# Shaping a two-helix minibinder for an anti-sigma factor antagonist

An arginine projects from a helix at one end of this site, placing a positive charge beside a hydrophobic patch. It belongs to the target, an anti-sigma factor antagonist from Streptomyces, and the binder is a 66-residue miniprotein. All structures and binding effects described here are predicted by computation, and none has been measured.

Target sequence: MNDIPREDRPNHLSVQPRVVDGVLVVTVEGEIDHDVKDLLNQALLSDDGAPPPRIVADLSGVTFMDSSGINVFVTTHRRVSGAQGWLRIAGAQESVVRLLQLVGIDEIIPCHRTVEEALNA

Starting binder: SPEEEALRERLHPVMEKMIPIVVARLRRHLGGGNLEEIIRNRVRPIREDFDNIYRLMVLEMEDRAQ

Modelled complex:
């Protein structure tokens, strides 16, 4: 097996950070739960070398999220805002959007339909 | 704070509904694992997550009120 998927058996999340014009875009795929909380958090803490920190969380591949994800995103939002940066969410699927709305996260973290929209906001 | 208490009351049902969903997912995924221990270790983190969410959202609302 020459290219093992990004997740081991208990780890159902893959994250891929990349930098687009000084913005850290973190593409997230799979299920966000307690077991992968540190993996997600580490990706959002990636040093992009371009303060203030500007992050787009691309959730288009996320099929499930619990309180672990909400906790990570609110914590990240507070951190980057304190450093005069921002966090934006892109592409969240219907179930994730509903959860974000129930908790009220969409009122504090801008949610966009696509990564392109989040980058150009 | 009164704002934190109001937020806790609004979000408590969300937490209550989330716990059985997470437990059901763990049961489906675990097959032969130590299910009882894993369930115990996942319900407490959900409650801890919500405690932190309440605090941070109240701080956010206070900052925006300035």

That arginine is target R78, and the patch includes target V74, V103, I105 and I108. Target S67, S68 and N71 form a polar centre, with acidic E31 and D33 beyond it. Each mutant is compared with the reference, the best design so far. Swaps are always in the binder, and target residues are marked as such.

## 1. I53->M

Binder I53, in helix 2, rests against target I70 and N71. After I53->M, how well does this binder bind?

Result: Probably far less well, so the starting design remains the reference. Methionine keeps target I70 and reaches V103 but leaves N71, and contacts shift at binder M57 and R64. A flexible, unbranched chain may fill this space less snugly.

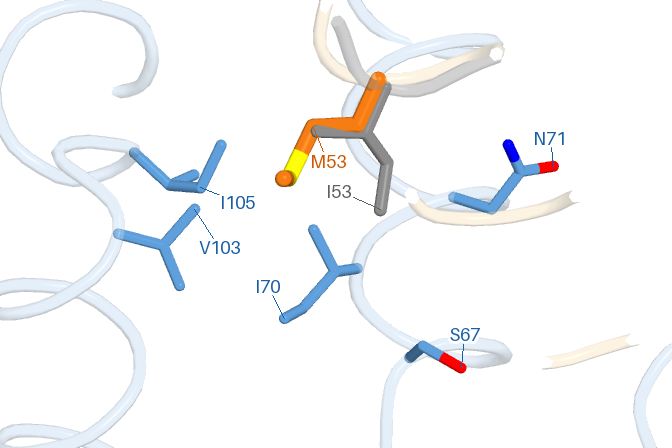
I53->M with target I70, N71 and V103, showing the old side chain in gray, the new one in orange and target residues in blue. Throughout, dashed lines are the polar contacts of just the one model drawn; the text follows the consensus of the predictions, so the two can differ.

## 2. L11->R, I53->V, D63->S

Binder L11 in helix 1 touches target V103. In helix 2, I53 meets target I70 and N71, and D63 forms a salt bridge with target R78. Would this mutant be preferred over the reference?

Result: No, the reference is predicted to bind far better. The mutant cannot be placed reliably on the target. A charge against a hydrophobic surface, a smaller packing residue and a lost salt bridge could each contribute.

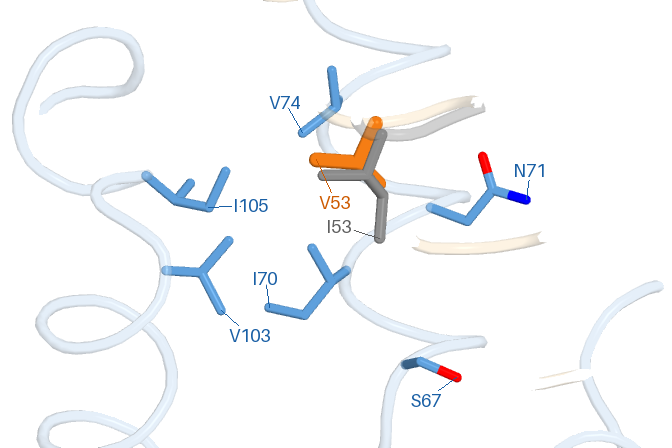
I53->V with target I70, N71 and V74.

## 3. R42->Y, D49->P, E60->W

In helix 2, R42 grazes target H34 and D35, while D49 pairs with target K37 and hydrogen-bonds to target S67, S68 and N71. Binder E60 engages target H77, R78 and I108. Are these swaps enhancing, neutral or detrimental for affinity?

Result: Strongly detrimental in the prediction, with no dependable binding geometry. Proline is a plausible culprit, since it removes a well-connected carboxylate and tends to break helices, but its effect is not isolated.

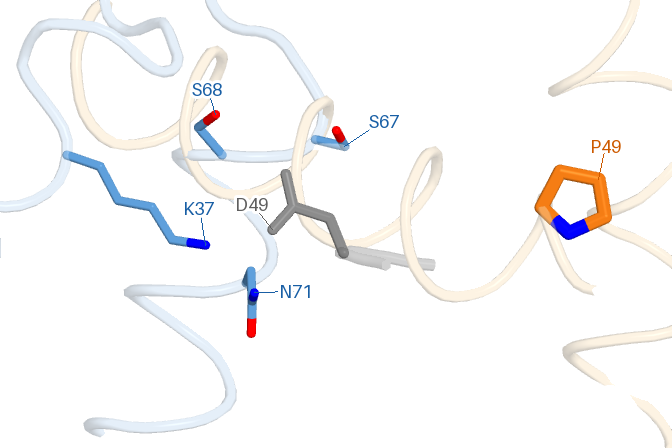
D49->P laid onto the reference's pose, with target K37, S67, S68 and N71.

## 4. I21->V

Binder I21, in helix 1, lies against target F64. How well does the binder bind after I21->V?

Result: Probably about as well as before, and the reference stays. Valine still touches target F64, so isoleucine's extra carbon seems to add little.

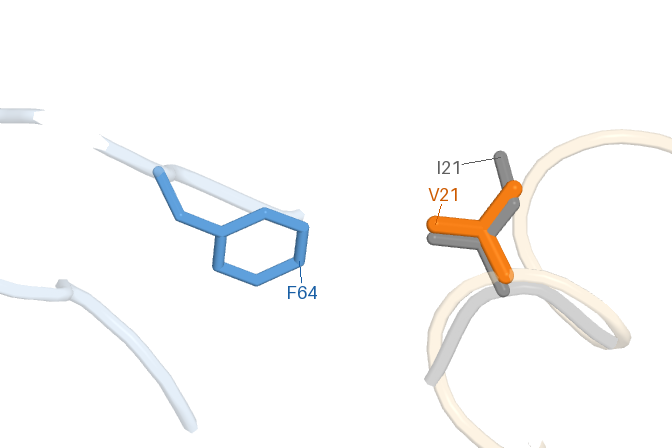
I21->V with target F64.

## 5. R25->E, D49->P, F50->R

Binder R25 in helix 1 forms salt bridges with target E31 and D33 and leans on target F64. In helix 2, D49 bonds to the polar centre and F50 touches target S67. Would this mutant engage the target better than the reference?

Result: No, its predicted binding is far worse, and its position is uncertain. Glutamate probably repels the target's acids, while proline and the loss of phenylalanine may disturb helix 2.

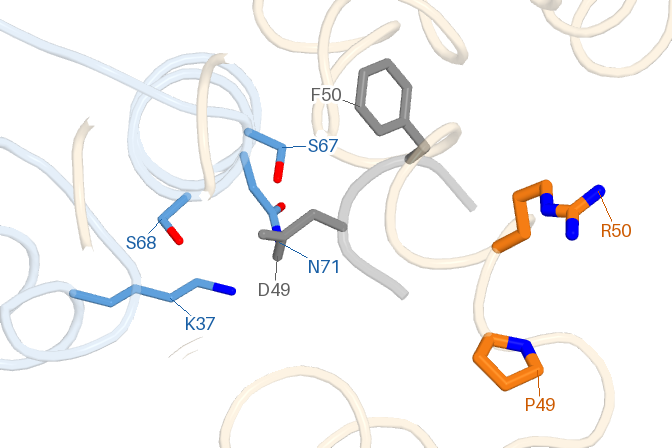
D49->P and F50->R laid onto the reference's pose, with target K37, S67, S68 and N71.

## 6. P13->G

Binder P13 sits in helix 1 and makes no lasting contact with the target. Is P13->G enhancing, neutral or detrimental?

Result: Strongly enhancing, as computed, and this mutant becomes the reference. Glycine makes no lasting contact either, but binder V14 now packs against target L102 and V103, and binder R10 gains a hydrogen bond to the backbone of target Q101. Removing proline probably relieves a distortion in the helix, letting its neighbours settle onto the target.

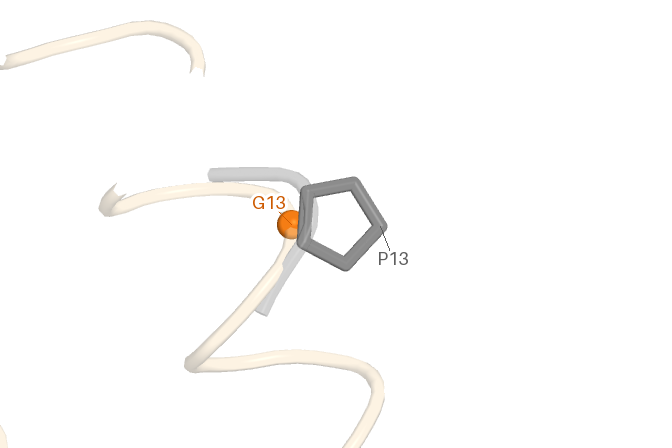
P13->G, with no target residue near enough to draw.

## 7. R10->E, V14->E, F50->L

Binder R10 bonds to the backbone of target Q101 and L102, V14 covers target L102 and V103, and F50 meets target S67. After these swaps, how well does the binder bind?

Result: Probably far less well, and no trustworthy complex emerges. Glutamate cannot donate arginine's hydrogen bonds, and at position 14 it would press a charge against hydrophobic side chains. The share of each swap is unknown.

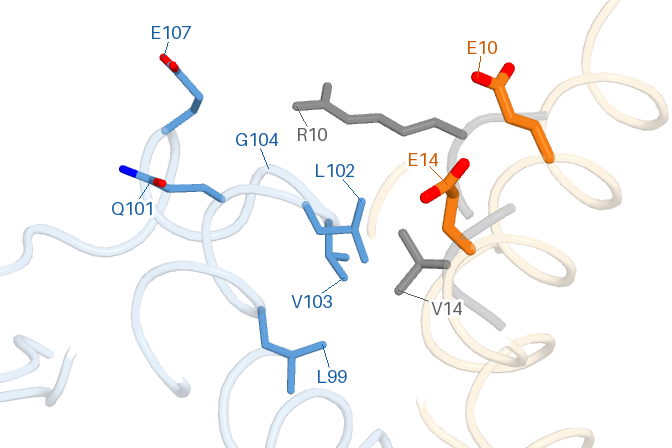
R10->E and V14->E with target Q101, L102, V103 and E107.

## 8. G33->L, I46->W, L56->D

Binder G33 lies in the loop without a regular target partner. In helix 2, I46 brushes target S67, and L56 nestles against target V74, T75 and R78. Would this mutant be preferred?

Result: No, the reference is expected to bind far better, and the mutant finds no convincing placement. Aspartate may forfeit leucine's hydrophobic packing, though a bulky tryptophan or a stiffer loop could also upset the fold.

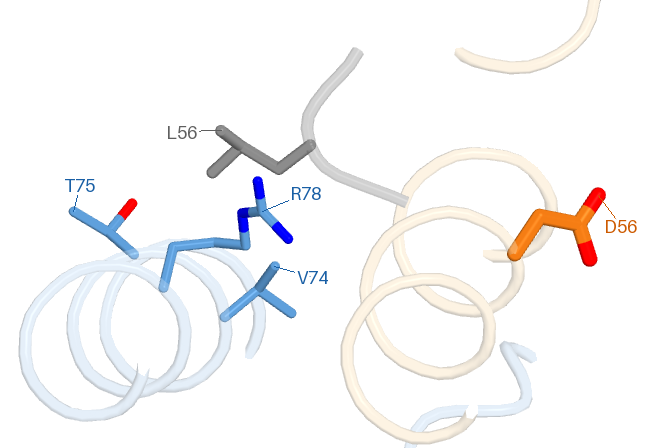
L56->D laid onto the reference's pose, with target V74, T75 and R78.

## 9. M18->H, M57->F, L59->Y

Binder M18 in helix 1 touches target D66, S67 and L99. In helix 2, M57 covers target V103, G104 and I105, and L59 skims target R78. Is the combined effect enhancing, neutral or detrimental?

Result: Strongly detrimental, as modelled, even though F57 adds target I108 and Y59 rests on target R78. Binder H18 trades packing against target S67 for a bond to its backbone. Binder R10 loses target Q101 and V14 loses target V103, suggesting that the new rings shift the helices out of a better fit.

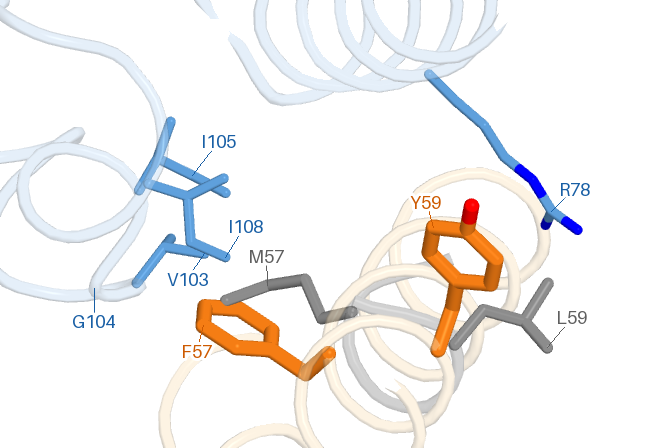
M57->F and L59->Y with target R78, V103, I105 and I108.

## 10. R42->N, P45->L, D49->S

In the reference's helix 2, R42 pairs with target D35, P45 touches target H34, and D49 links target K37 with the polar centre. How well does the binder bind after these swaps?

Result: Probably far less well, with no well-defined complex. Neutral side chains cannot keep the salt bridges, and serine is probably too short to replace aspartate's hydrogen bonds.

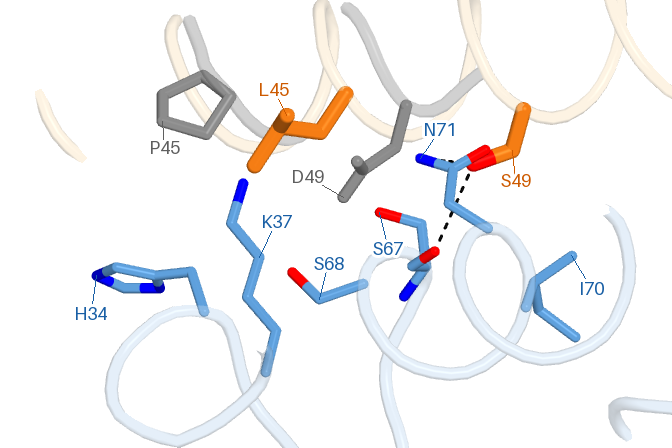
D49->S and P45->L with target H34, K37, S67 and N71.

## 11. H29->K, P45->N, L59->E

Binder H29 in helix 1 just reaches target R9. In helix 2, P45 rests on target H34, and L59 lightly touches target R78. Would this mutant be preferred over the reference?

Result: Yes, it is predicted to bind better and becomes the reference, keeping G13. Binder K29 forms salt bridges with target E31 and D33, N45 hydrogen-bonds to target H34, and E59 pairs with target R78. Binder R10 also gains a salt bridge with target E107. Better matching of charged and polar groups probably helps, although no single swap can be credited.

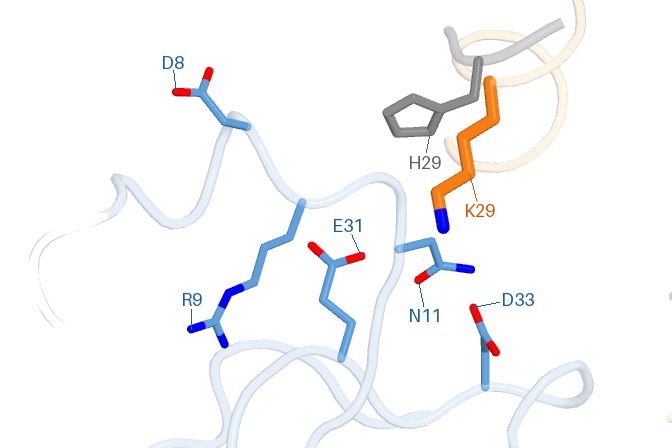
H29->K with target R9, E31 and D33.

## 12. L7->I, R10->L, D63->E

In helix 1, L7 grazes target V103, and R10 engages target Q101, L102 and E107. Binder D63 pairs with target R78. Are these swaps enhancing, neutral or detrimental?

Result: Neutral in the prediction, so they are not kept. Binder E63 preserves the salt bridge, I7 has no stable partner, and L10 only brushes target L102 and V103. Arginine's bonds appear dispensable here, perhaps offset by a hydrogen bond gained between binder N52 and target T75.

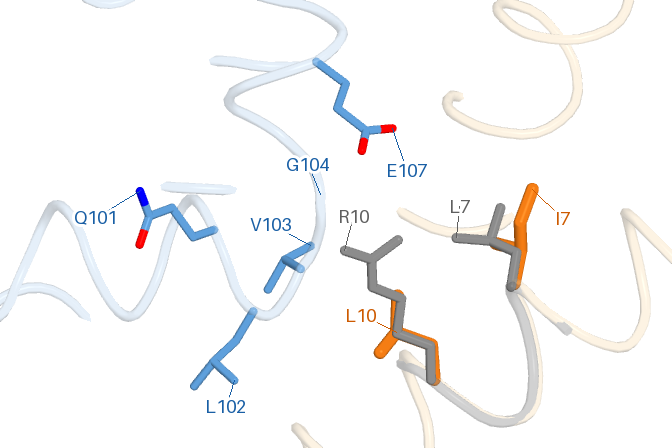
R10->L and L7->I with target Q101, L102, V103 and E107.

## 13. I46->V, D51->E, N52->E

In helix 2, I46 skims target S67, D51 has no consistent target contact, and N52 hydrogen-bonds to target N71. After these swaps, how well does the binder bind?

Result: Probably about as well, leaving the reference unchanged. Binder V46 and E51 behave like their predecessors, and E52 rests against target N71 without the hydrogen bond, which suggests that bond is not essential.

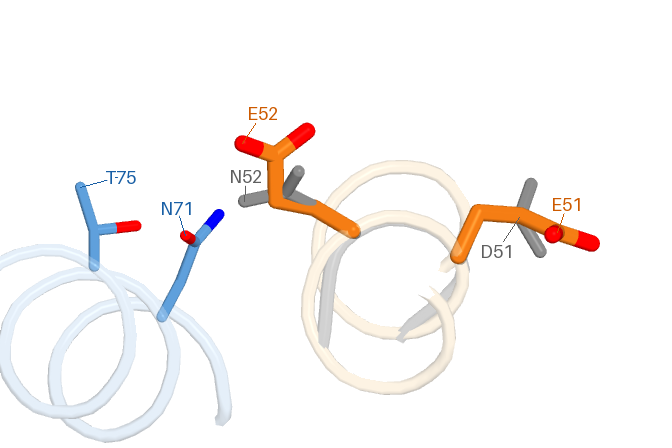
N52->E and D51->E with target N71 and T75.

## 14. P20->K, K29->R, N41->E

Binder P20 in helix 1 and N41 in helix 2 lack lasting target contacts, while K29 pairs with target E31 and D33. Would this mutant be preferred?

Result: No, neither is predicted to bind better, and the reference stays. Binder R29 retains the salt bridge to target E31, so either positive side chain may serve. Unlike P13->G, this proline replacement brings no evident gain, at least alongside these swaps.

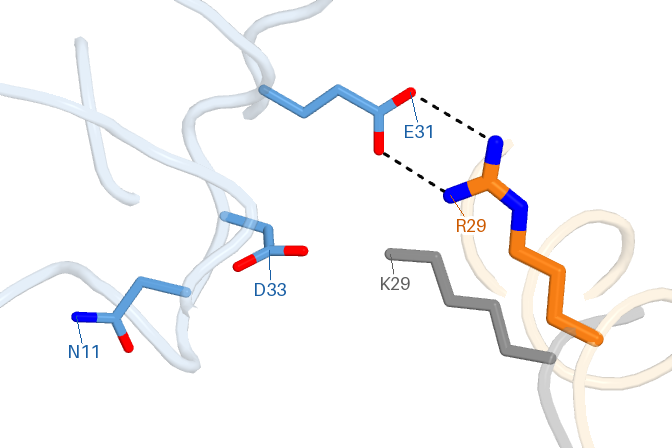
K29->R with target N11, E31 and D33.

## 15. N52->D

Binder N52 hydrogen-bonds to target N71 in the polar centre. Is N52->D enhancing, neutral or detrimental?

Result: Neutral, as computed, and the swap is not kept. The similarly shaped aspartate preserves the bond, and its charge seems tolerated. Binder M57 loses contact with target V103 and G104 at no apparent cost.

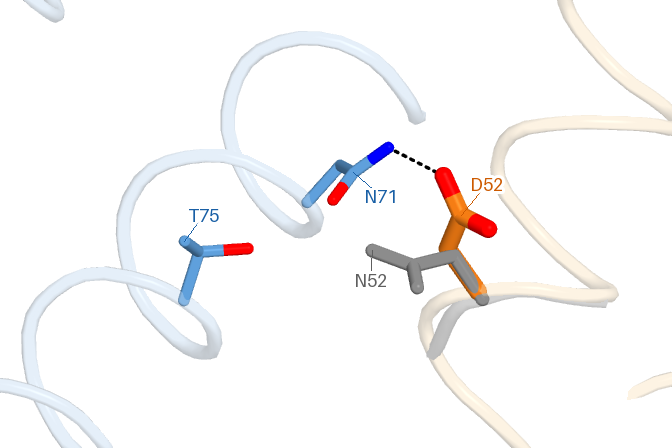
N52->D with target N71 and T75.

## 16. L11->W, D49->Y, D63->E

Binder L11 touches target V103, D49 bonds to target K37, S67, S68 and N71, and D63 pairs with target R78. How well does the binder bind after these swaps?

Result: Probably far less well. Binder W11 reaches target V103 and I105, and E63 keeps its salt bridge. Binder Y49 hydrogen-bonds to target H34 but merely lies against aspartate's former partners, and salt bridges from binder R10 to target E107 and from R25 to target D33 disappear. Losing the central polar network is a likely cause, though tryptophan's bulk may contribute.

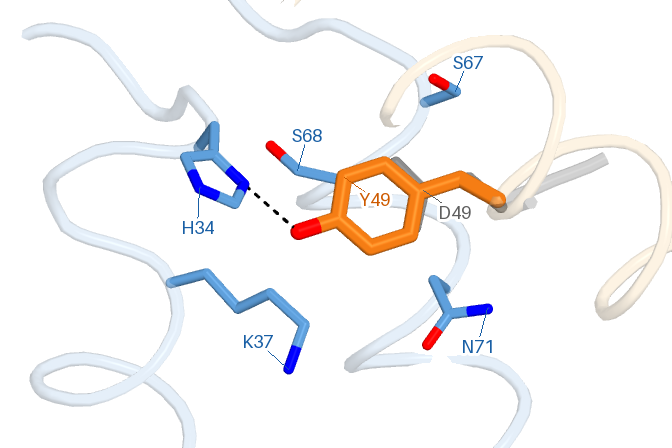
D49->Y with target H34, K37, S67, S68 and N71.

## 17. R10->L, I46->S, N52->S

Binder R10 engages target Q101, L102 and E107, I46 brushes target S67, and N52 bonds to target N71. Would this mutant be preferred over the reference?

Result: No, the reference is predicted to bind far better, and the mutant's placement is unresolved. R10->L is tolerated in mutant 12 and position 52 accepts other residues, so suspicion falls on I46->S, which may weaken the binder's own core. That remains an inference.

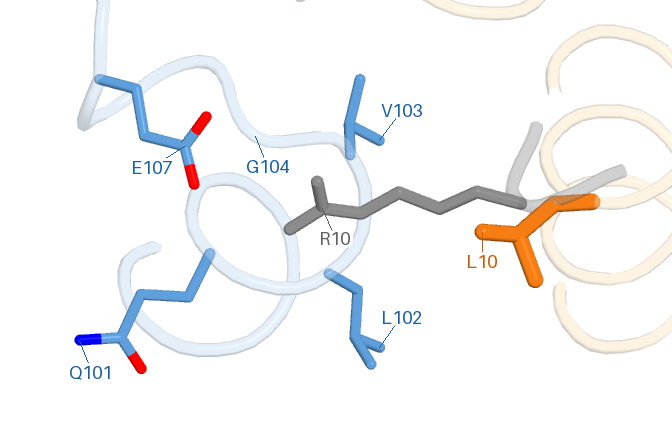
R10->L laid onto the reference's pose, with target Q101, L102, V103 and E107.

## What this target wants

The best design is mutant 11, which carries P13->G, H29->K, P45->N and L59->E. It is predicted to bind far better than the start, through a confidently modelled interface.

Final binder: SPEEEALRERLHGVMEKMIPIVVARLRRKLGGGNLEEIIRNRVRNIREDFDNIYRLMVEEMEDRAQ

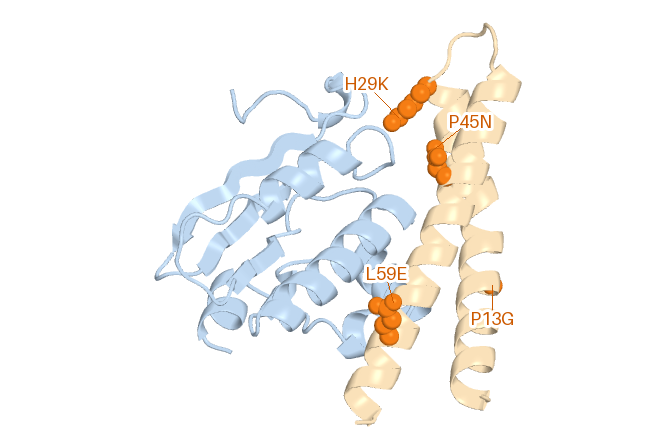
The final complex, with the target in pale blue, the binder in pale orange and side chains that differ from the start as orange spheres.

The predictions favor aspartate at binder position 49, facing target K37 and the polar centre. Every mutant replacing it fares far worse, though always with other swaps present. Around it they favor hydrophobic side chains at binder L11, V14, M18, I53, L56 and M57, with the most direct evidence for isoleucine at 53.

At the edges they favor complementary charge: positive binder residues at 25, 29 and 42 for target E31, D33 and D35, and acidic ones at 59, 60 and 63 for target R78. Asparagine at binder position 45 offers target H34 a hydrogen bond, while positions 21 and 52 tolerate modest changes.

The predictions argue against proline at binder position 13. Less directly, they also disfavor charges facing the hydrophobic patch, acids facing the target's acids, bulky rings at binder positions 11, 49 and 57, and drastic changes at 46.